# Designing a minibinder against SsrA-binding protein

How can a small helical protein grip a surface that mixes aromatic rings, aliphatic side chains, charges of both signs and backbone groups available for hydrogen bonding? This site on bacterial SsrA-binding protein poses that problem to an 89-residue minibinder. Every complex here is modelled, and every binding outcome is predicted, not measured.

Target sequence: MTRETTARNRKAWHDYEVLESLEVGIVLAGSEIKSIRDGRVYLTGSYAQFDDEGELWAIQMHVGEYPQARDNHDPHRPRKLLAHRRELLRLRRRVEEKGLTLIPLDVHFSRGRAKILLGLCRGKRQHDRREDMAKRDDERRMQAVMKSRRN

Starting binder: DEENLELLKEVREKFVEEYGEEEVNKIIPKDYDKLSEKELAIKIFNFFMYMDINLKEFLDKYGFSEEKKELLRKILEKYPGEVLLDRLN

In silico complex, binder last:
Amino acid sequence: MTRETTARNRKAWHDYEVLESLEVGIVLAGSEIKSIRDGRVYLTGSYAQFDDEGELWAIQMHVGEYPQARDNHDPHRPRKLLAHRRELLRLRRRVEEKGLTLIPLDVHFSRGRAKILLGLCRGKRQHDRREDMAKRDDERRMQAVMKSRRN
Amino acid sequence: DEENLELLKEVREKFVEEYGEEEVNKIIPKDYDKLSEKELAIKIFNFFMYMDINLKEFLDKYGFSEEKKELLRKILEKYPGEVLLDRLN
């Protein structure tokens, strides 16, 4: 199965542990598909969220303006994601679990249609905080040792 | 499955050989012996992606048999998912 990736969220693999993935469709407006083909897509900081009606939306996903188009759409507008109802229900249950979120991992084309590879991810916030604190503590201990050497 | 777990542990050993235990532990910690096949496979996949490692080149470098290569691909297609496997090549 061949696909053409036009954007990757490489930072996501550093910020999260990716537990599962699902390929989803995306509802596009105007010349957005041309912008995506040109690679004018930025996924860093984006996430997916369910609305009250159970529809899934990509949030903070940036699709740049196409050079020949003017200011006729918001690059950061929420975009509806398309998946089978069974998968949407499963994902909704999973994101109710503590520490789980839905993160766009890449944008690619499959059979001429733009697709999002969506990751069910666990945040590394708790782990990262411990690592940061350990580094700070080590640096403080090192600095204290260096200062005490004068005596 | 014991065979699958042993293969995943072997892959971790090669990660340690290539990148050092400290780096590997950030993603696949020392207590990996307590992980299920699913959990360990997820961590292995995440390490490949975190380090941007080419799966084929890595497996060739460390001399994995064709049987082990195919088994690993099947495990990784199952966890975290079939579509992600293409990202490793």

Swaps are always in the binder, and target residues are labelled as such. Each variant is built from and compared with the reference, the best design so far, which is initially the starting binder.

## p.Asn46Arg, p.Pro80Asn and p.Arg87Gln

Asn46 and Pro80 hydrogen-bond to the backbone of target Val18 and Ser21, respectively, while Arg87 pairs with target Asp106. Do these swaps tend to improve or spoil binding?

They spoil predicted binding badly, leaving no reliable placement. Several polar links are at risk together, so no single swap can be blamed.

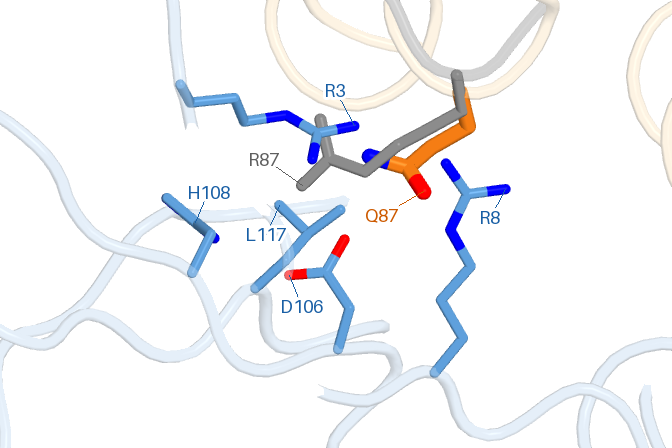
p.Arg87Gln is overlaid on the reference pose near target Arg3 and Asp106, with the old side chain gray, the new one orange and target residues blue. Dashes in these pictures mark polar contacts in a single prediction; the description keeps to bonds found in a majority of the models.

## p.Ile42Val and p.Tyr50His

Ile42 rests against target Glu17 and Leu19, and Tyr50 against target His14. Is this pair a favourable change?

No, it is predicted to be unfavourable. His50 keeps its neighbour and hydrogen-bonds to the backbone of target Trp13, but Val42 loses target Glu17. The new bond may not repay the reduced packing.

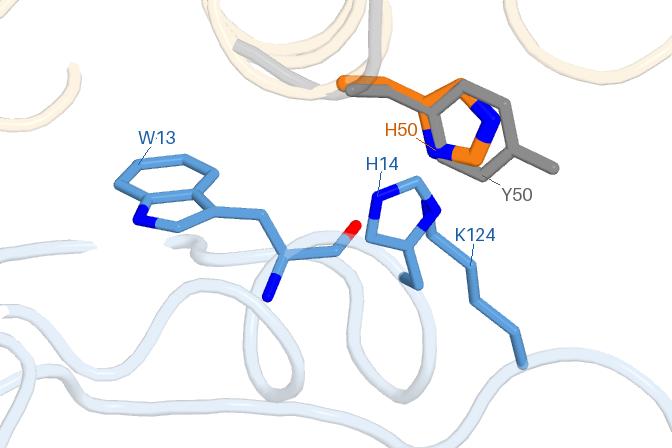
p.Tyr50His is shown with target Trp13, His14 and Lys124.

## p.Met49Arg and p.Leu84Phe

Met49 and Leu84 both touch target Trp13, and Leu84 also meets target Ser21 and Leu117. Will the target be bound less tightly after these swaps?

Yes, far less tightly in the prediction, with no dependable pose. Charge beside the indole ring, or added bulk, may disrupt a nonpolar cluster.

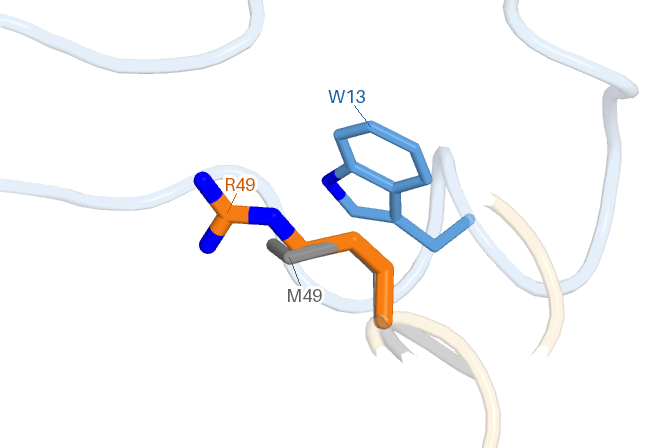
p.Met49Arg is overlaid on the reference pose beside target Trp13.

## p.Asn46Asp and p.Tyr50Phe

Asn46 lies against target Trp13 and Glu17 while bonding to target Val18, and Tyr50 contacts target His14. Do the swaps leave binding intact?

No, they severely impair predicted binding, and the placement is uncertain. Aspartate lacks the amide's hydrogen-bond donor and might repel target Glu17, though the missing tyrosine hydroxyl could also matter.

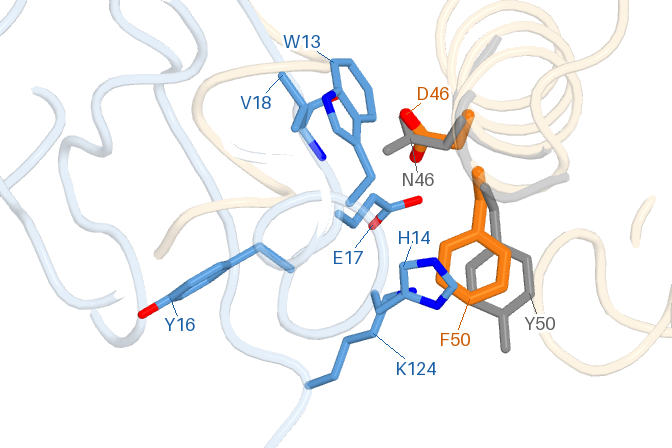
p.Asn46Asp and p.Tyr50Phe are overlaid on the reference pose near target His14, Glu17 and Val18.

## p.Pro80Ile and p.Gly81Leu

Pro80 sits against target Leu19 and Glu20, while Gly81 grazes target Ser21. Is this variant an upgrade over the reference?

No, it is a large predicted downgrade, without a trustworthy pose. Replacing both proline and glycine may distort the turn between two binder helices.

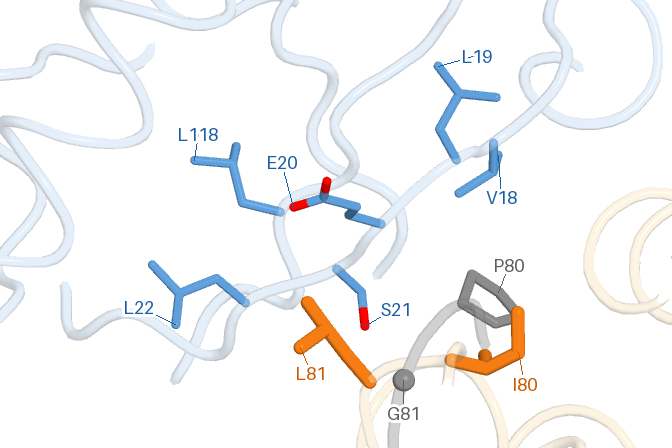
p.Pro80Ile and p.Gly81Leu are overlaid on the reference pose near target Leu19, Glu20 and Ser21.

## p.Lys43Tyr, p.Met49Trp and p.Val83Trp

Lys43 forms a salt bridge with target Glu17, while Met49 and Val83 touch target Trp13 and Leu117, respectively. Do these aromatic swaps improve or spoil binding?

They greatly spoil modelled binding, and no clear arrangement emerges. Tyrosine cannot supply the salt bridge, and the tryptophans may crowd the interface.

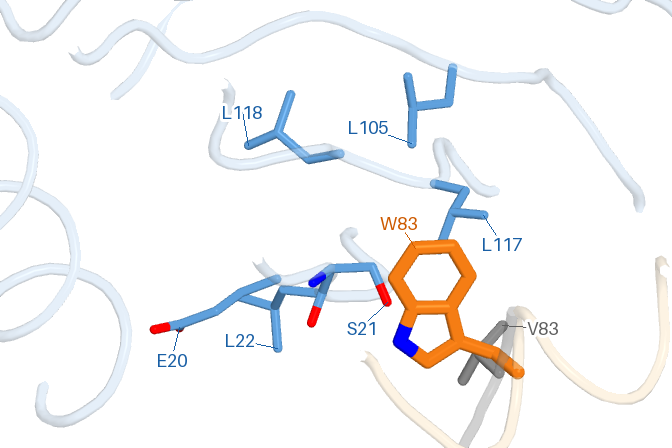
p.Val83Trp is overlaid on the reference pose near target Ser21 and Leu117.

## p.Met49Ile and p.Asp86Leu

Met49 leans on target Trp13, and Asp86 only brushes target Arg3. Would this change be favourable?

No, the prediction is strongly unfavourable, with the pose unresolved. Branched isoleucine may fit the indole less well than flexible methionine, although its effect is not isolated.

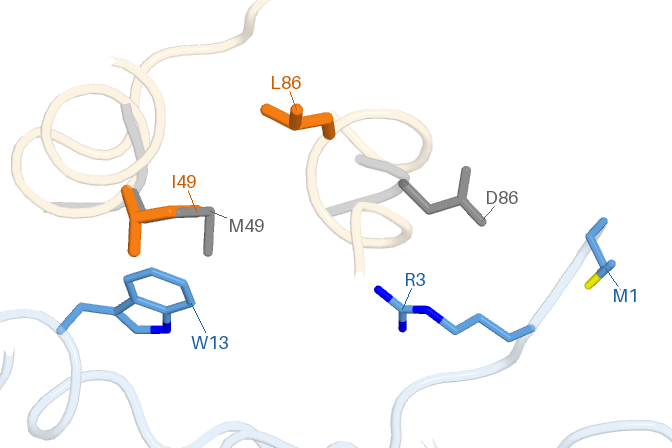
p.Met49Ile and p.Asp86Leu are overlaid on the reference pose near target Met1, Arg3 and Trp13.

## p.Tyr50Asn and p.Pro80Thr

Tyr50 meets target His14, and Pro80 meets target Leu19, Glu20 and Ser21. Will the grip be looser after these swaps?

Yes, it is expected to be much looser, and the contacts cannot be reliably assigned. Small polar side chains may sacrifice packing at both spots.

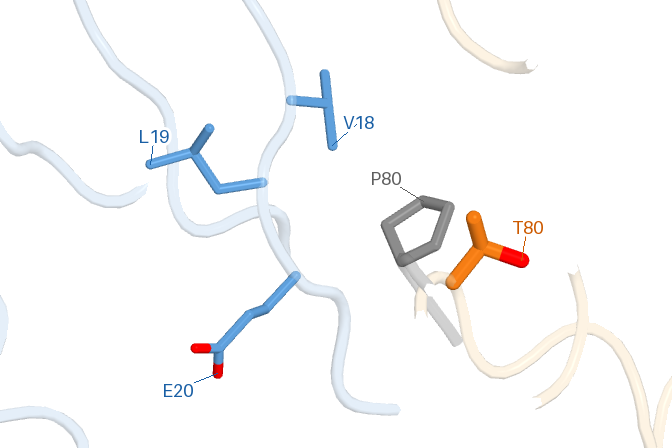
p.Pro80Thr is overlaid on the reference pose near target Val18, Leu19 and Glu20.

## p.Val83Asp, p.Leu84Phe and p.Asp86Lys

Val83 and Leu84 share target Leu117, while Asp86 skims target Arg3. Does binding survive this trio intact?

No, computed binding is severely impaired, with no convincing placement. A carboxylate against leucine is one plausible cost, and the bulkier phenylalanine another.

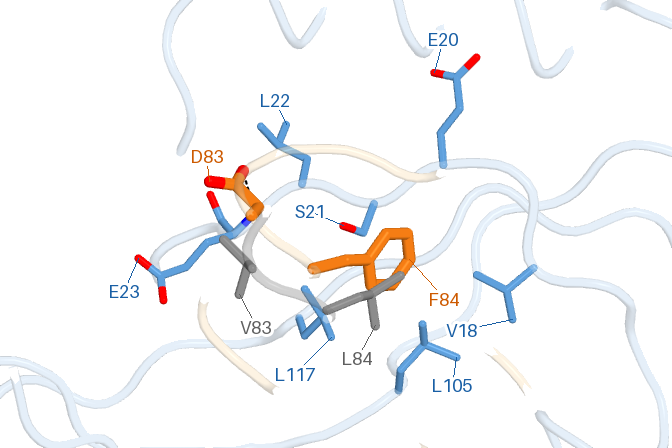
p.Leu84Phe and p.Val83Asp appear with target Ser21, Leu105 and Leu117.

## p.Asn46Ile and p.Arg87Gln

Asn46 bonds to the backbone of target Val18, and Arg87 pairs with target Asp106. Is replacing them an upgrade?

No, it is a steep predicted downgrade, and the pose is doubtful. Isoleucine's side chain cannot hydrogen-bond and glutamine is uncharged, so either loss could be responsible.

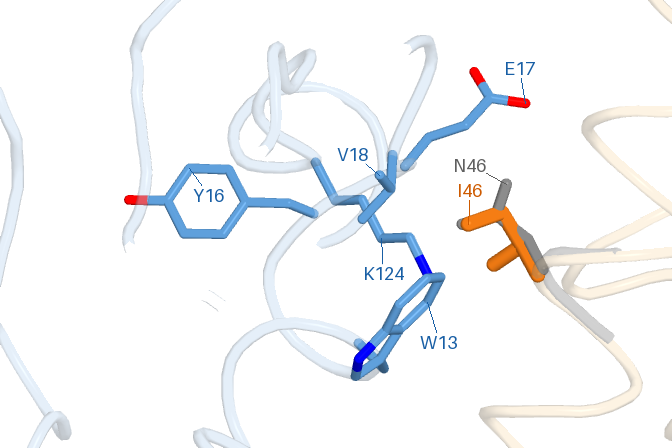
p.Asn46Ile is overlaid on the reference pose near target Trp13, Glu17 and Val18.

## p.Lys26Thr, p.Leu84His and p.Arg87Glu

Lys26 has no lasting target contact, and Leu84 touches target Trp13, Ser21 and Leu117. Arg87 pairs with target Asp106 but lies near target Arg3. Do the swaps tend to help or harm binding?

They harm predicted binding, and the binder sits differently. Thr26 meets target His14, while His84 touches target Leu22 and bonds to the backbone of target Glu23. Glu87 pairs with target Arg3 but approaches the like-charged target Glu23. These contacts apparently fail to replace the original ones.

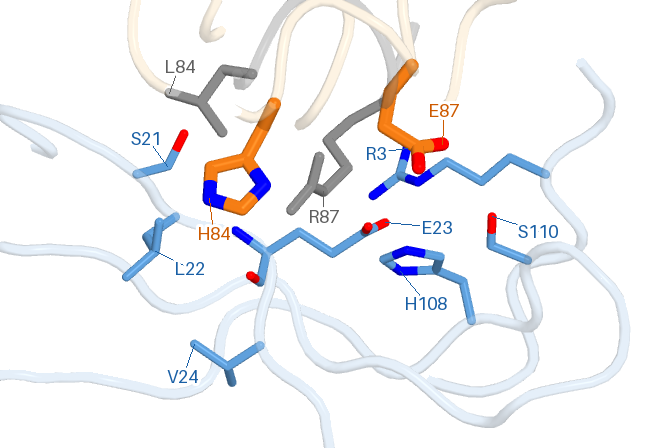
p.Arg87Glu and p.Leu84His appear near target Arg3, Leu22 and Glu23, with the old binder overlaid on the new pose.

## p.Glu13Lys, p.Lys68Glu and p.Val83Ile

The binder's Glu13 and Lys68 make no consistent target contact, while Val83 rests on target Leu117. Is this combination favourable?

Yes, it is predicted to be favourable, and all three swaps enter the reference. Ile83 only grazes target Ser21 and Leu117, and Leu84 gains target Glu20. Pro80 loses its packing against target Leu19 and its bond to target Ser21. These contacts do not explain the gain.

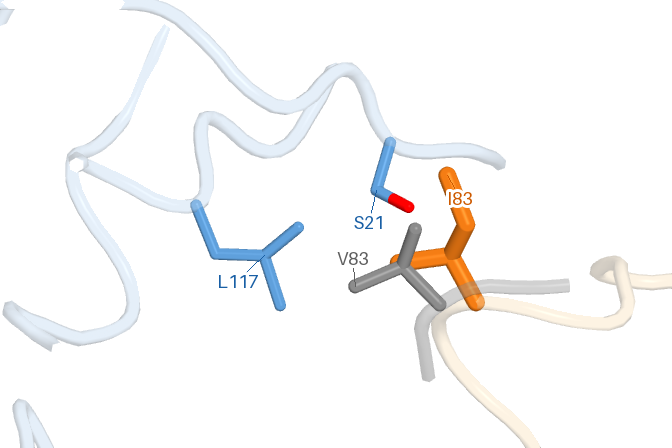
p.Val83Ile is shown with target Ser21 and Leu117.

## p.Arg12Tyr and p.Leu71Lys

Neither Arg12 nor Leu71 steadily touches the target. Will binding be less tight after these swaps?

Yes, it is modelled as far less tight. The new residues also lack steady contacts, and Leu84 loses target Glu20. That hardly explains so large a drop, which may instead involve the binder's own fold.

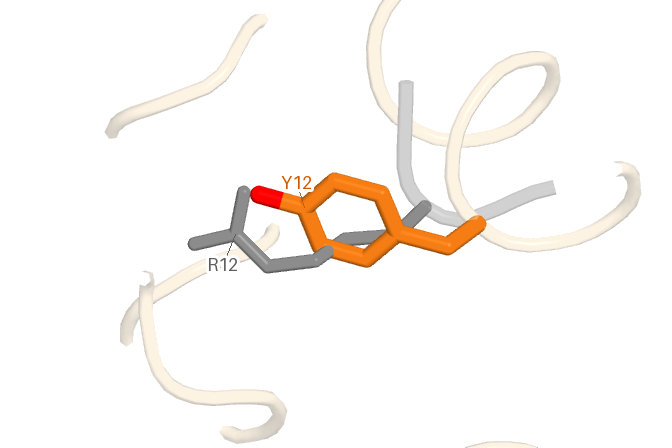
p.Arg12Tyr is shown with no target residue close enough to draw.

## p.Pro80Met and p.Glu82Lys

Pro80 now only brushes target Leu19 and Glu20, and Glu82 has no regular target partner. Do the swaps leave binding intact?

Yes, and they greatly improve predicted binding, so both join the reference. Met80 nestles against target Val18 and Leu19, and its backbone bonds to target Ser21. Ile83 gains target Arg3 and Glu23, Leu84 trades target Glu20 for Leu117, and Arg87 leaves target Arg3 and Leu117.

Flexible methionine may fit this nonpolar stretch of strand well, while Lys82 may suit its acidic surroundings. Their contributions cannot be separated.

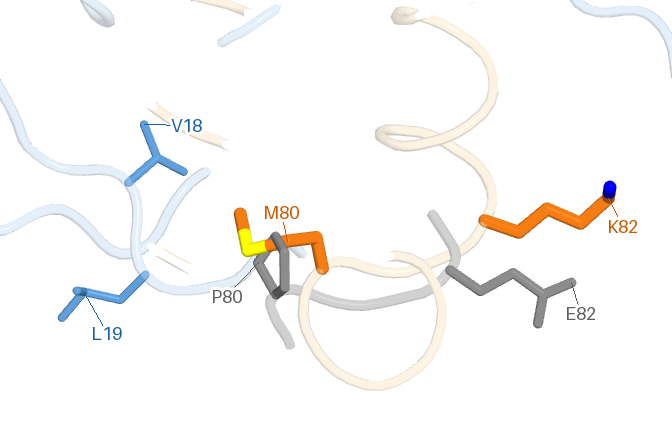
p.Pro80Met and p.Glu82Lys appear with target Val18 and Leu19.

## p.Met80Phe and p.Gly81Asp

Met80 covers target Val18 and Leu19, while Gly81 has no steady target contact. Is this pair an upgrade over the reference?

No, it is a predicted downgrade, and the pose shifts. Phe80 merely grazes target Val18, though Asp81 hydrogen-bonds to target Ser21. Ile27 and Asn46 find new contacts, but Ile42 loses target Leu19, and Lys43 and Asn46 lose target Glu17. The shift seems to cost more than it returns.

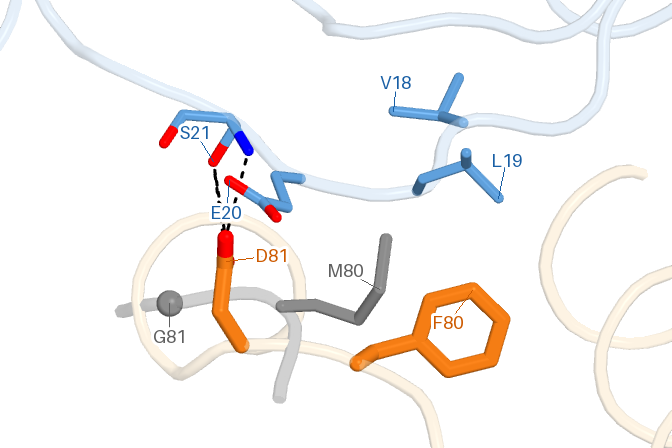
p.Met80Phe and p.Gly81Asp appear with target Val18, Leu19, Glu20 and Ser21.

## p.Ile42Asn, p.Phe45Met and p.Met49Ile

Ile42 contacts target Glu17 and Leu19, while Phe45 and Met49 press against target Trp13. Do these swaps tend to improve or spoil binding?

They spoil computed binding badly, leaving no credible pose. Together they probably erode this helix's nonpolar face.

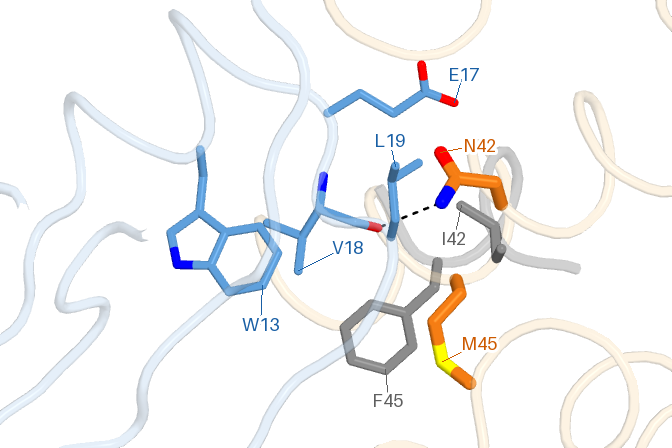
p.Ile42Asn and p.Phe45Met appear with target Trp13, Glu17 and Leu19.

## p.Tyr50His and p.Met80Tyr

Tyr50 lies against target His14, and Met80 against target Val18 and Leu19. Is changing both favourable?

No, it is predicted to be strongly unfavourable. Both replacements keep those contacts and add hydrogen bonds to the target backbone, His50 at target Trp13 and Tyr80 at target Val18. However, Ile83 loses target Leu117 and Leu84 loses target Ser21, suggesting that the lost packing outweighs the extra bonds.

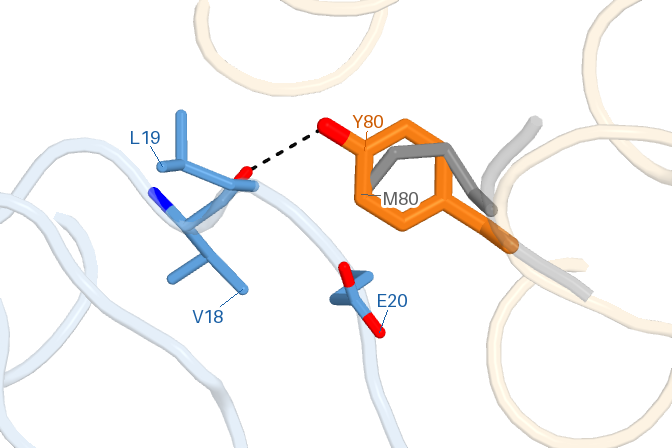
p.Met80Tyr is shown with target Val18, Leu19 and Glu20.

## p.Ile42Met, p.Tyr50Gln and p.Asp86Trp

Ile42 touches target Glu17 and Leu19, Tyr50 meets target His14, and Asp86 skims target Met1. Will the target be held less tightly after these swaps?

Yes, the expected hold is far weaker, with no reliable placement. Losing the aromatic ring beside target His14 may contribute, as may either other swap.

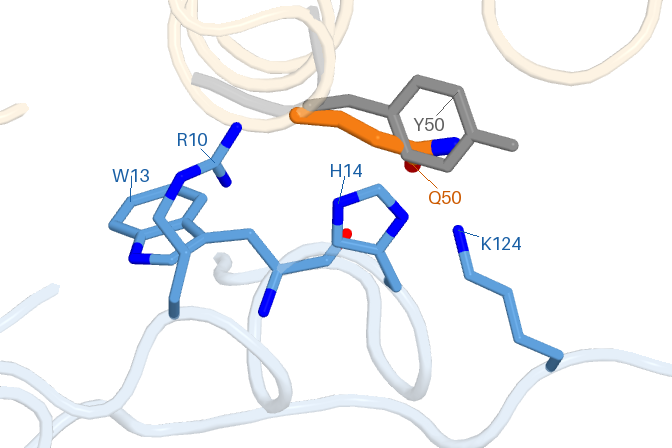
p.Tyr50Gln is overlaid on the reference pose near target Trp13 and His14.

## The resulting binder and what this target wants

The best design carries p.Glu13Lys, p.Lys68Glu, p.Pro80Met, p.Glu82Lys and p.Val83Ile. Its interface is confidently modelled, and it is predicted to bind far better than the starting binder.

Final sequence: DEENLELLKEVRKKFVEEYGEEEVNKIIPKDYDKLSEKELAIKIFNFFMYMDINLKEFLDKYGFSEEEKELLRKILEKYMGKILLDRLN

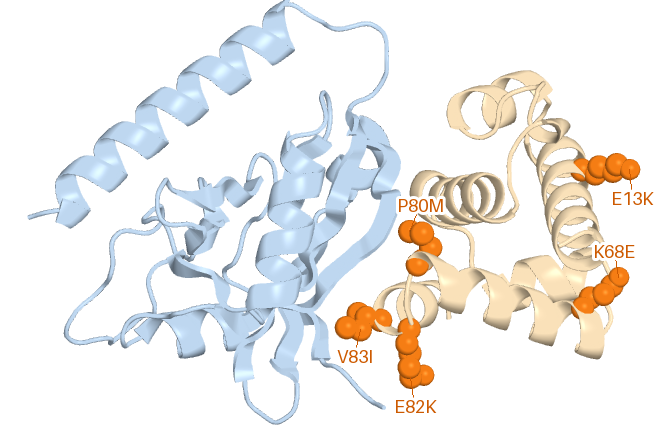
The whole final complex shows the target in pale blue, the binder in pale orange and side chains that differ from the start as orange spheres.

The predictions favour nonpolar cover for target Trp13 from Phe45, Met49 and Leu84, with Tyr50 against target His14. Along the target's strands, they favour aliphatic or flexible nonpolar side chains: Ile42 and Met80 at target Leu19, and Ile83 and Leu84 at target Leu117. Polar links complete the interface, joining the Asn46 amide to the backbone of target Val18, the Met80 backbone to target Ser21, and positive Lys43 and Arg87 to target Glu17 and Asp106, respectively.

They disfavour variants that replace Asn46, Met49 or Tyr50, put rings of the aromatic kind at binder positions 80, 83 or 84, bring charge into the nonpolar cluster, or remove those salt bridges. Extra hydrogen bonds need not repay lost packing, and residues outside the interface can matter. Because every variant combines swaps, these preferences remain inferences about individual positions.